# Substitutions in a nanobody against a response regulatory domain

The starting design was a 123-residue nanobody (VHH) set against loops and a helix of its target, a response regulatory domain-containing protein from Alphaproteobacteria.

Target: MSELLSGRRILVVEDEMLILMMVEGILEDLGCRSVTSAATVKKAVSLIESEFFDAATLDMNLGGDDSSSVADALLKSGVPFIFCTGNDRPEMREGFRDHIVLNKPFRDADLTTALTQLLT

Starting design: EVQLVESGGRLVRTGGSLRLSCAASGFTFSTYPMGWFRQAPGKEREVVAAISWNGDIAWHADFVKGRFTISRDNAKNTVYLQMNSLKPEDTAVYYCAARRPGKRRTPESYQYWGQGTQVTVSS

Predicted starting complex, target first:
């Protein structure tokens, strides 16, 4: 498992710096050498449209903004992603009803399990 | 036309081994995660194993862990299931399937399916 993300390019869309640092650390422990982050909808969409990513993690709420347009960009670009949320029962439109969701707070093992499911 | 064609299913004795193959055509196979599912009579289809697009990560359900191994050969557009130490409860139709992005590993989340191959394990 320490090589799960070897050679992969991961986008982390998260506006809370402490959560971002935690996720980056977990990704690095999983072998990821290419972690790119975005704290806003605008930056995330720009990155998705201009760079290639193997996977993404997407916070459902970016400083009060809905992240739906980031999710749409990921789908359009064919980038698999997991949602992260602090909400026990997030309202999700029909296209995302069975999508992988990781509830905050989460442990390293929870992110590892979610990413393993996402990538296989 | 997208096609996934399973082969290799047959009757084997308990403790035996079998290798299933799934040949893919009509889509860019090397960009899809792939899975093997099985369905026994009167039961729901269940995921057995899954593999990443380039083959570097595999996942196996607990009920087959240590006995079954998923693999793929992207040059041949083929995914495999090596099945060892077979038990009568492994008797089922086995299906290969191609993964949709971001969905849980349930039958509803897979985009393309094969017709299945019958594996029967006798006592």
């Amino acid at each position: 498992m320490s090589e799960l993300l070897s050679g992969r390019r991961i986008l982390v869309v998260e506006d809370e710096m402490l959560i971002l640092m935690m996720v980056e650390g977990i990704l690095e422990d999983l072998g990821c050498r290419s972690v790119t982050s975005a704290a806003t909808v605008k930056k995330a969409v720009s990155l998705i449209e201009s760079e290639f990513f193997d996977a993404a993690t997407l916070d459902m709420n970016l400083g009060g903004d809905d992240s739906s347009s980031v999710a749409d960009a990921l789908l359009k670009s064919g980038v698999p992603f997991i949602f992260c949320t602090g909400n026990d029962r997030p309202e999700m439109r029909e296209g995302f009803r069975d999508h992988i969701v990781l509830n905050k707070p989460f442990r390293d093992a929870d992110l590892t399990t979610a990413l393993t499911q996402l990538l296989t | 036309e997208v096609q996934l064609v399973e082969s290799g299913g047959r009757l084997v004795r308990t403790g035996g081994s079998l290798r299933l193959s799934c040949a893919a055509s009509g889509f860019t196979f090397s960009t899809y995660p792939m899975g093997w599912f099985r369905q026994a009579p009167g039961k729901e289809r269940e995921v057995v194993a899954a593999i990443s697009w380039n083959g570097d990560i595999a996942w196996h359900a607990d009920f087959v862990k240590g006995r079954f191994t998923i693999s793929r050969d992207n040059a041949k557009n083929t995914v495999y299931l090596q099945m060892n130490s077979l038990k009568p409860e492994d008797t089922a139709v086995y299906y290969c399937a191609a993964r949709r992005p971001g969905k849980r590993r349930t039958p509803e989340s897979y985009q393309y399916w094969g017709q299945g191959t019958q594996v029967t394990v006798s006592s």

Structures were computed, and binding changes reflect a model's assessment of each interface, not measurements. Numbering is sequential along each chain rather than by an antibody scheme.

Binder P33 (CDR1) and A50, I57 and W59 (CDR2) gathered around the target's last residue, T120, while binder D56 formed a salt bridge with target R8. In CDR3, G102 to R104 ran along the target's G95–I100 loop, and R99 and R105 hydrogen-bonded to target Q117. Each trial modified the best design so far, called the parent.

## 1. W53R

The CDR2 substitution W53R improved predicted binding and was carried forward. Tryptophan had grazed target R8 and D54; arginine grazed D54 and L119, and binder R104 gained packing against target I100. Such faint contacts at position 53 left the cause uncertain.

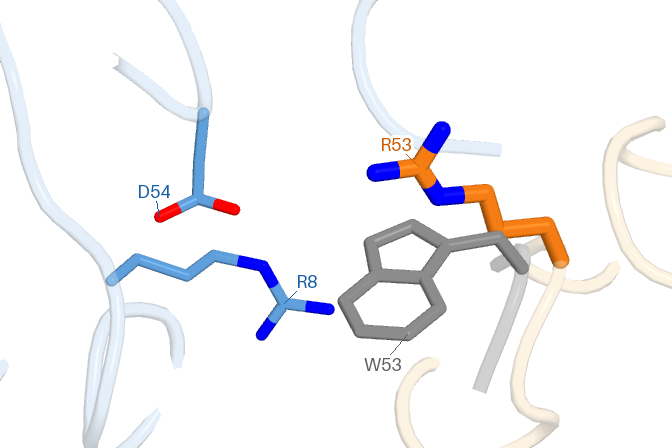
W53R beside target R8 and D54, with the old side chain gray, the new one orange and target residues blue. These views use one predicted model apiece and draw its polar contacts as dashes; the description keeps to bonds found in a majority of the models.

## 2. M34V and A50V

Combining M34V in CDR1 with A50V in CDR2 greatly reduced predicted binding. Binder A50 had packed against target T120, which M34 only brushed, and the variant could not be placed reliably. A branched valine may have crowded T120, although neither substitution was tested alone.

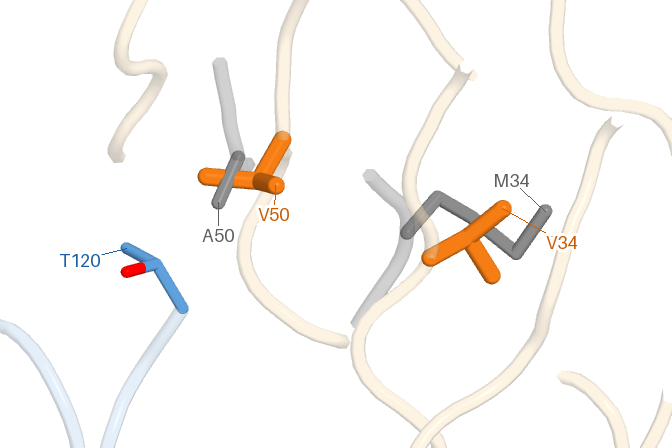
M34V and A50V with target T120.

## 3. S52G and N54D

Predicted binding was essentially unchanged by S52G and N54D in CDR2, and the parent was kept. Glycine retained serine's light contact with target L119 and T120 but not R8, while binder residue 54 still only skimmed R8. The salt bridge from binder D56 to R8 and the packing of binder R99 against T120 disappeared without evident net cost.

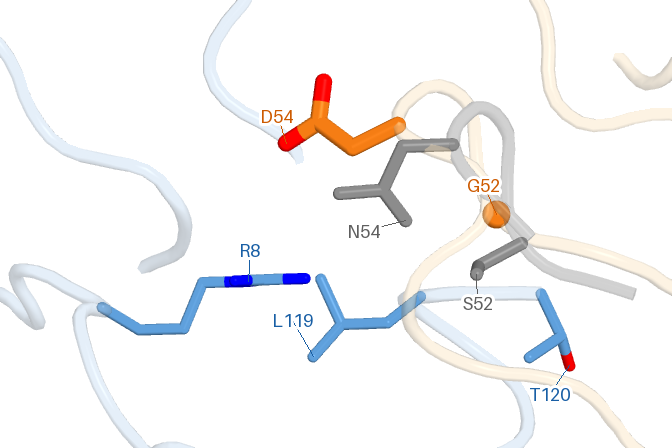
S52G and N54D with target R8, L119 and T120.

## 4. R104M and R105K

The CDR3 pair R104M and R105K reduced predicted binding. Methionine kept the backbone hydrogen bond with target D98 and packing against I100, but lost the salt bridge and packing with D98 and a hydrogen bond to H99. Lysine still engaged target Q117 and T120, and binder W59 gained packing against T120. Losing the charge beside D98 may have mattered, but either substitution could have been responsible.

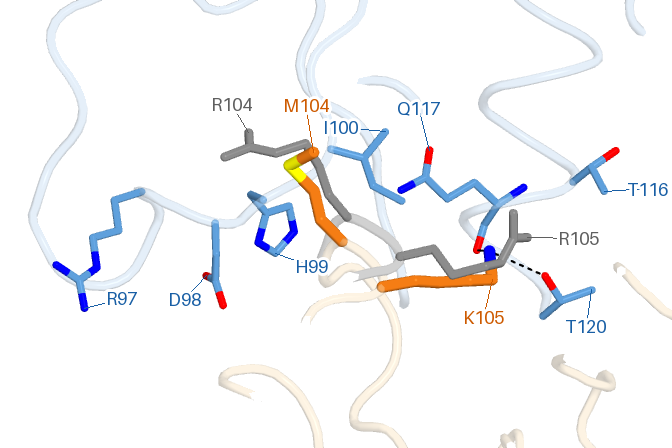
R104M and R105K with target R97 to I100, T116, Q117 and T120.

## 5. S52K

With S52K in CDR2, predicted binding was sharply reduced. Serine had lain just within reach of target R8, L119 and T120, whereas lysine gave no dependable binding mode. A long, positive side chain probably fitted poorly so near R8.

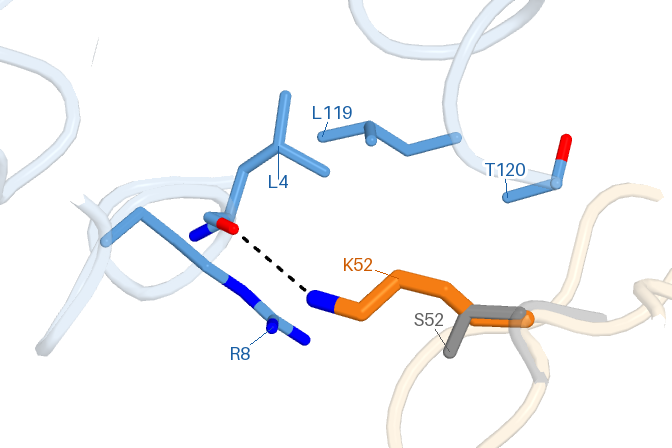
S52K with target L4, R8, L119 and T120.

## 6. R105E

Reversing a CDR3 charge through R105E strongly reduced predicted binding. Arginine had packed against target Q117 and hydrogen-bonded to Q117 and T120. No convincing complex emerged with glutamate, whose shorter, acidic side chain may be unsuited to the end of the target chain.

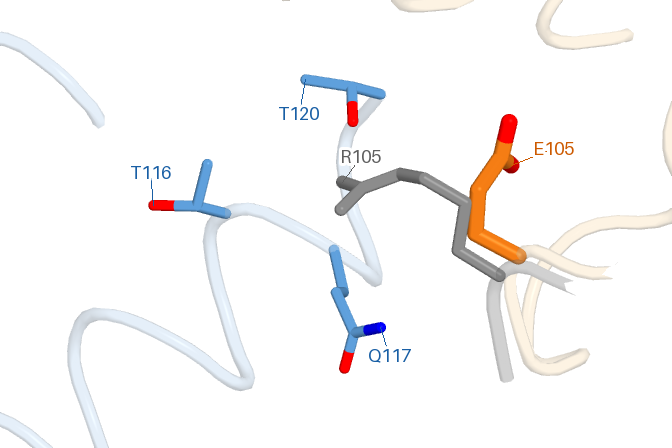
R105E with target T116, Q117 and T120.

## 7. R53I and S109G

Together, R53I in CDR2 and S109G in CDR3 greatly improved predicted binding, and this variant became the parent. Isoleucine kept arginine's faint contact with target L119 but not D54, and binder R99 stopped packing against target T120. Neither residue at binder position 109 touched the target consistently. The contacts did not explain the gain, and neither substitution could be credited alone.

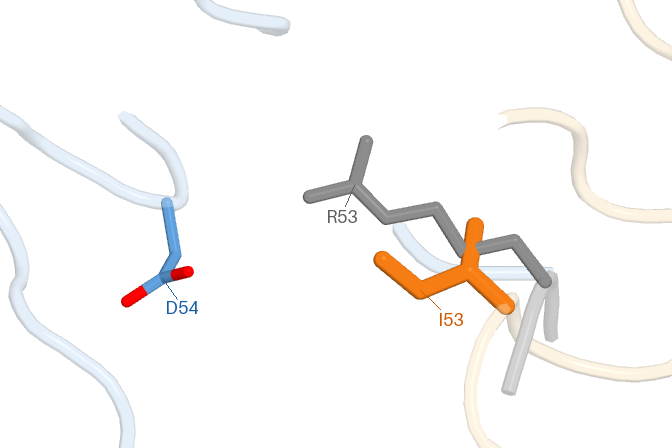
R53I with target D54.

## 8. A50R

Predicted binding was greatly reduced by A50R in CDR2. Alanine had rested against target T120, and the arginine variant had no reliable placement. As with the earlier valine, this suggested little room for a larger side chain.

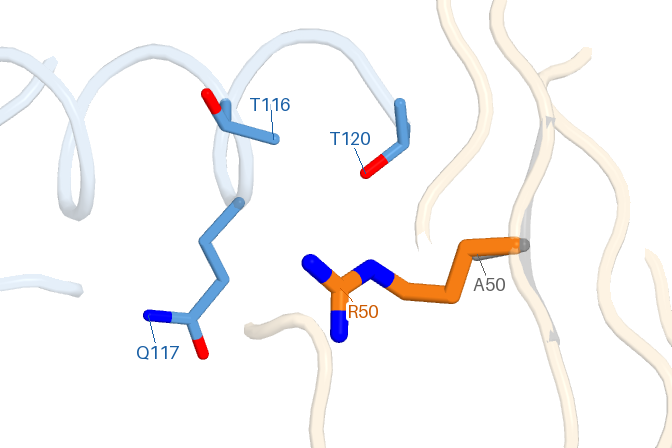
A50R, laid onto the parent's pose, with target T116, Q117 and T120.

## 9. S52D

The CDR2 substitution S52D reduced predicted binding. Aspartate formed a salt bridge with target R8 in place of serine's glancing contacts with R8, L119 and T120. The new ion pair may not have repaid the cost of drawing a charge away from water.

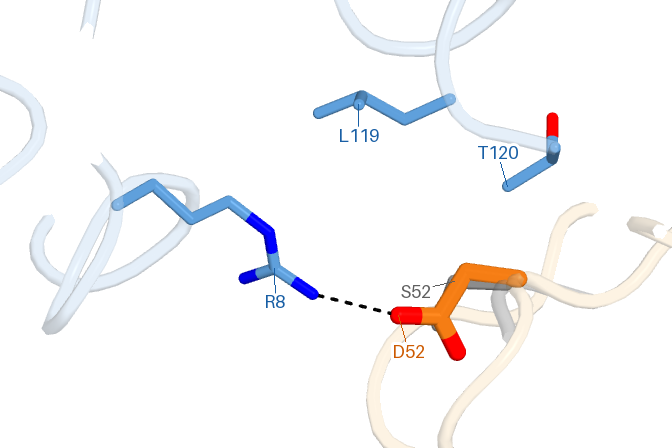
S52D with target R8, L119 and T120.

## 10. P33N

In CDR1, P33N left predicted binding much reduced. Asparagine packed against target T120 as proline had, and binder P101 gained packing against target P80. No lost contact accounted for the result; proline's rigid ring may have helped to shape the loop.

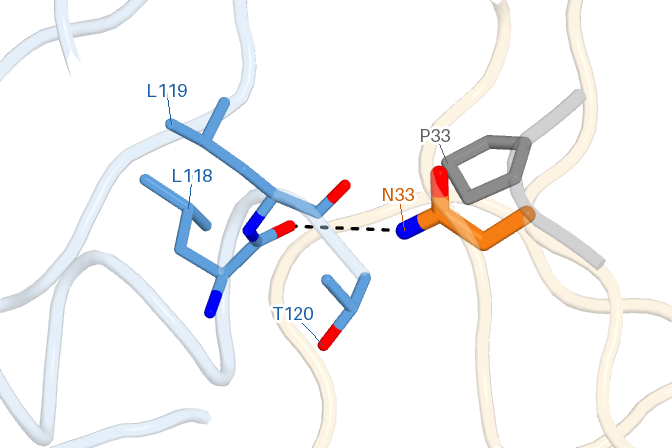
P33N with target L118, L119 and T120.

## 11. R104K

After R104K in CDR3, predicted binding was about the same, and the parent was retained. Lysine lost the salt bridge with target D98 and the hydrogen bond to R97, but kept the backbone bond with D98 and packed against D98, H99 and I100. The salt bridge therefore seemed dispensable when a long, positive side chain remained.

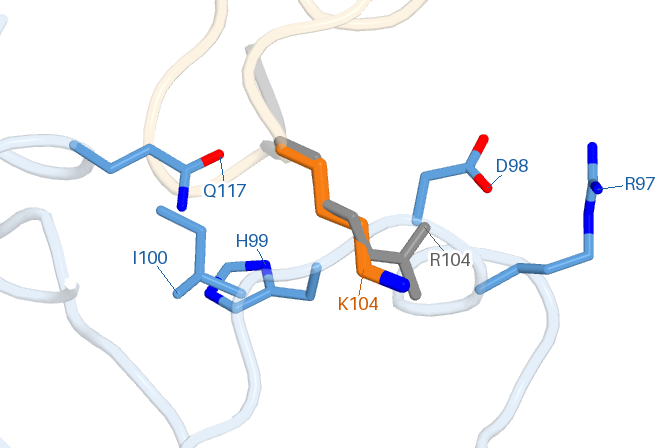
R104K with target R97 to I100 and Q117.

## 12. P33M

Introducing P33M in CDR1 greatly reduced predicted binding. Methionine packed against target L119 as well as T120, and binder P101 gained contact with target P80. Added packing did not make up for proline, again suggesting a role in loop shape.

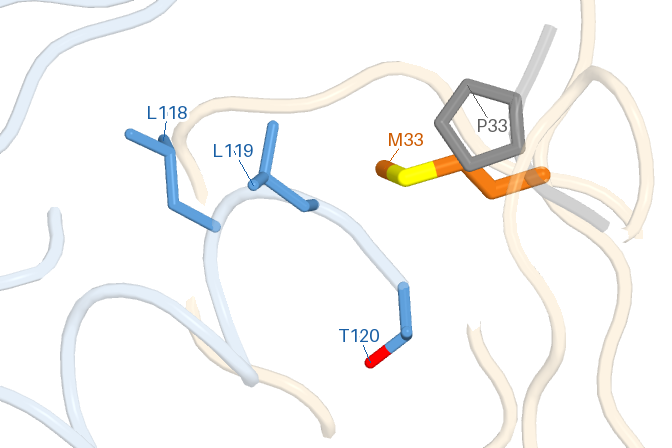
P33M with target L118, L119 and T120.

## 13. S52R

A large reduction in predicted binding followed S52R in CDR2. Serine's light contacts with target R8, L119 and T120 gave way to an uncertain placement of the whole binder. As with lysine, bulk and repulsion from R8 were plausible causes.

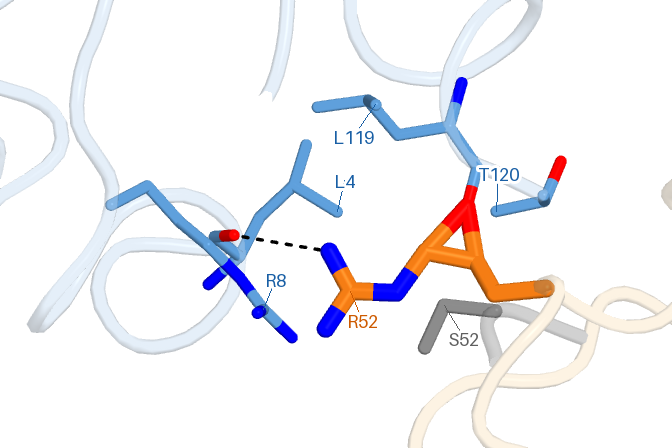
S52R with target L4, R8, L119 and T120.

## 14. G102V

The CDR3 substitution G102V sharply reduced predicted binding. Glycine's backbone had hydrogen-bonded to target H99 and I100; valine lost these bonds and instead packed against P80, F81 and H99. Binder R99 also gained a hydrogen bond to the backbone of target L118. Lacking a side chain probably let glycine approach closely enough to pair with the target loop.

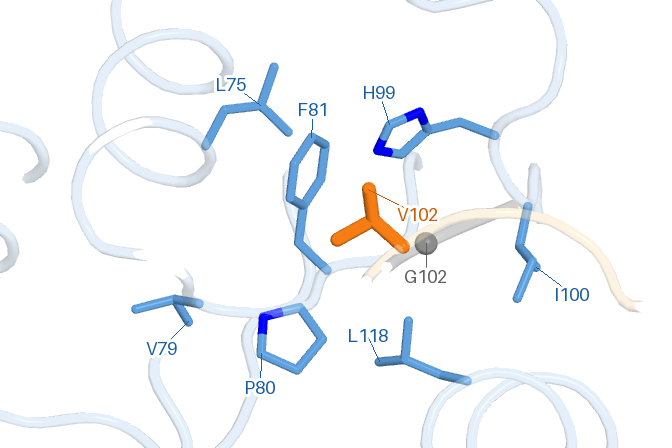
G102V with target residues including P80, F81, H99 and I100.

## 15. R105I

Predicted binding was strongly reduced by R105I in CDR3. Isoleucine preserved the backbone hydrogen bond and packing with target Q117 but lost the hydrogen bond to T120. This pointed to a need for a long, polar side chain able to donate that bond.

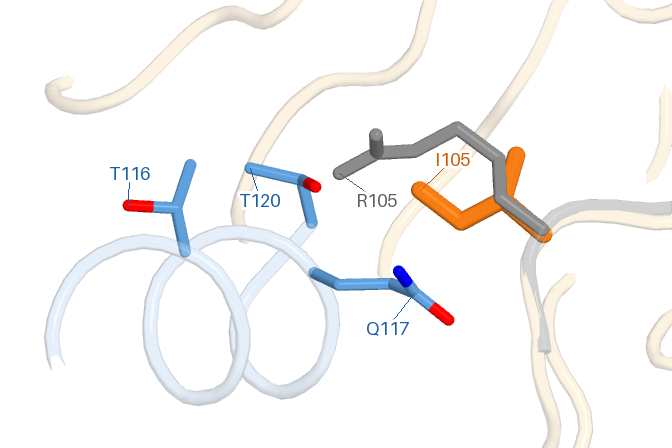
R105I with target T116, Q117 and T120.

## 16. R105E

Repeated on the parent carrying I53 and G109, R105E again greatly reduced predicted binding. Where arginine had linked target Q117 and T120, glutamate yielded no trustworthy arrangement. The changes elsewhere had apparently not relaxed this position's requirements.

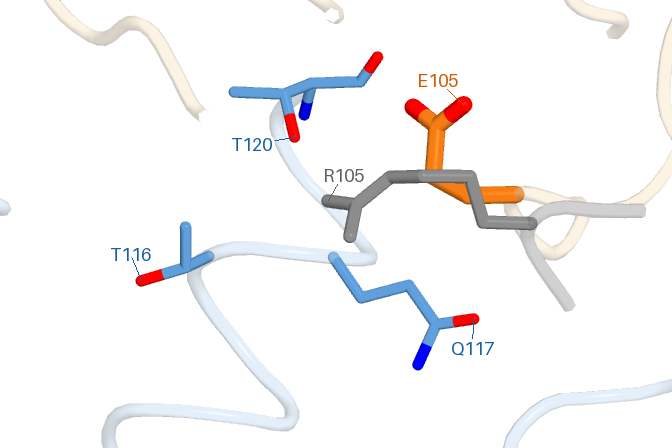
R105E, laid onto the parent's pose, with target T116, Q117 and T120.

## 17. R104G and R105I

Pairing R104G with R105I in CDR3 severely reduced predicted binding. The arginines had engaged target R97, D98, I100, Q117 and T120, and without them the binder could not be positioned with confidence. Because R105I alone had been very damaging, the glycine's contribution remained unknown.

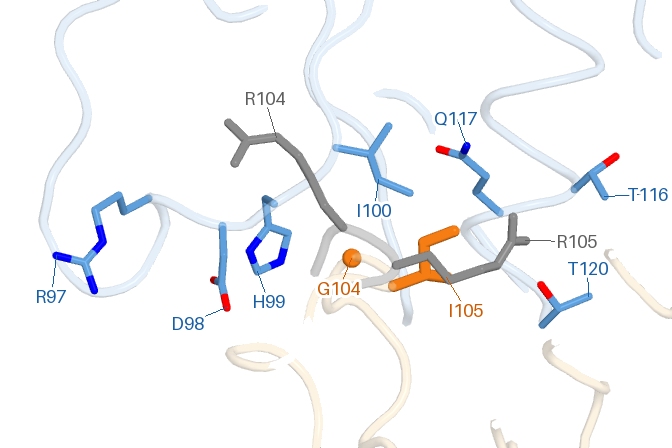
R104G and R105I with target R97 to I100, T116, Q117 and T120.

## 18. D56Y

With D56Y in CDR2, predicted binding was reduced. Tyrosine made no lasting target contact in place of aspartate's salt bridge with R8, and binder W59 lost its packing against target T116. Since that bridge had vanished without net cost in trial 3, the lost packing or tyrosine's bulk may also have contributed.

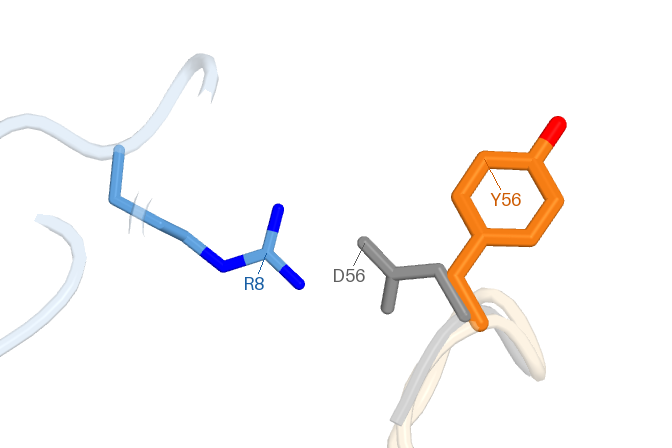
D56Y with target R8.

## The final design and the target's preferences

The best design came from trial 7. It differed from the start by W53I and S109G, with greatly improved predicted binding and a confidently modelled interface.

Final design: EVQLVESGGRLVRTGGSLRLSCAASGFTFSTYPMGWFRQAPGKEREVVAAISINGDIAWHADFVKGRFTISRDNAKNTVYLQMNSLKPEDTAVYYCAARRPGKRRTPEGYQYWGQGTQVTVSS

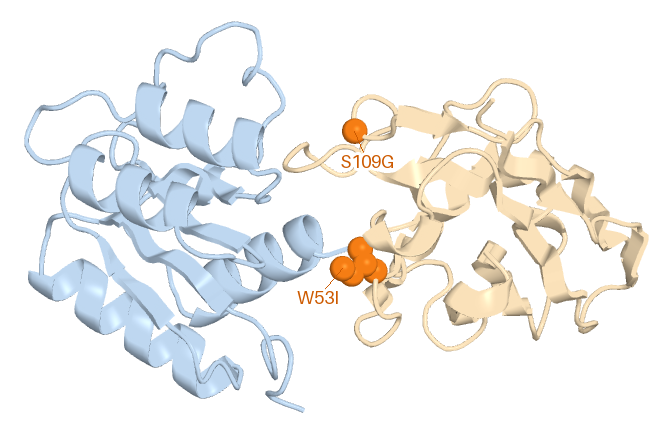
The final complex, with the target pale blue, the binder pale orange and side chains that differ from the start as orange spheres.

The predictions favored a binder that enclosed target T120 and paired its CDR3 backbone with target D98 to I100. Around T120, this meant proline at binder position 33, a small alanine at 50 and a hydrogen-bonding arginine at 105, with packing from I57 and W59 nearby, neither of which was varied. Along the target loop, it meant glycine at binder position 102 and arginine or lysine at 104.

Near target R8, the predictions preferred a small, neutral residue at binder position 52 and aspartate over tyrosine at 56. The gains came at positions with little or no target contact, where binder I53 and G109 were favored as a pair. The changes to avoid, on these predictions, were bulk at 50, either charge at 52, an acidic or hydrophobic residue at 105, and trading P33 or G102 for extra packing.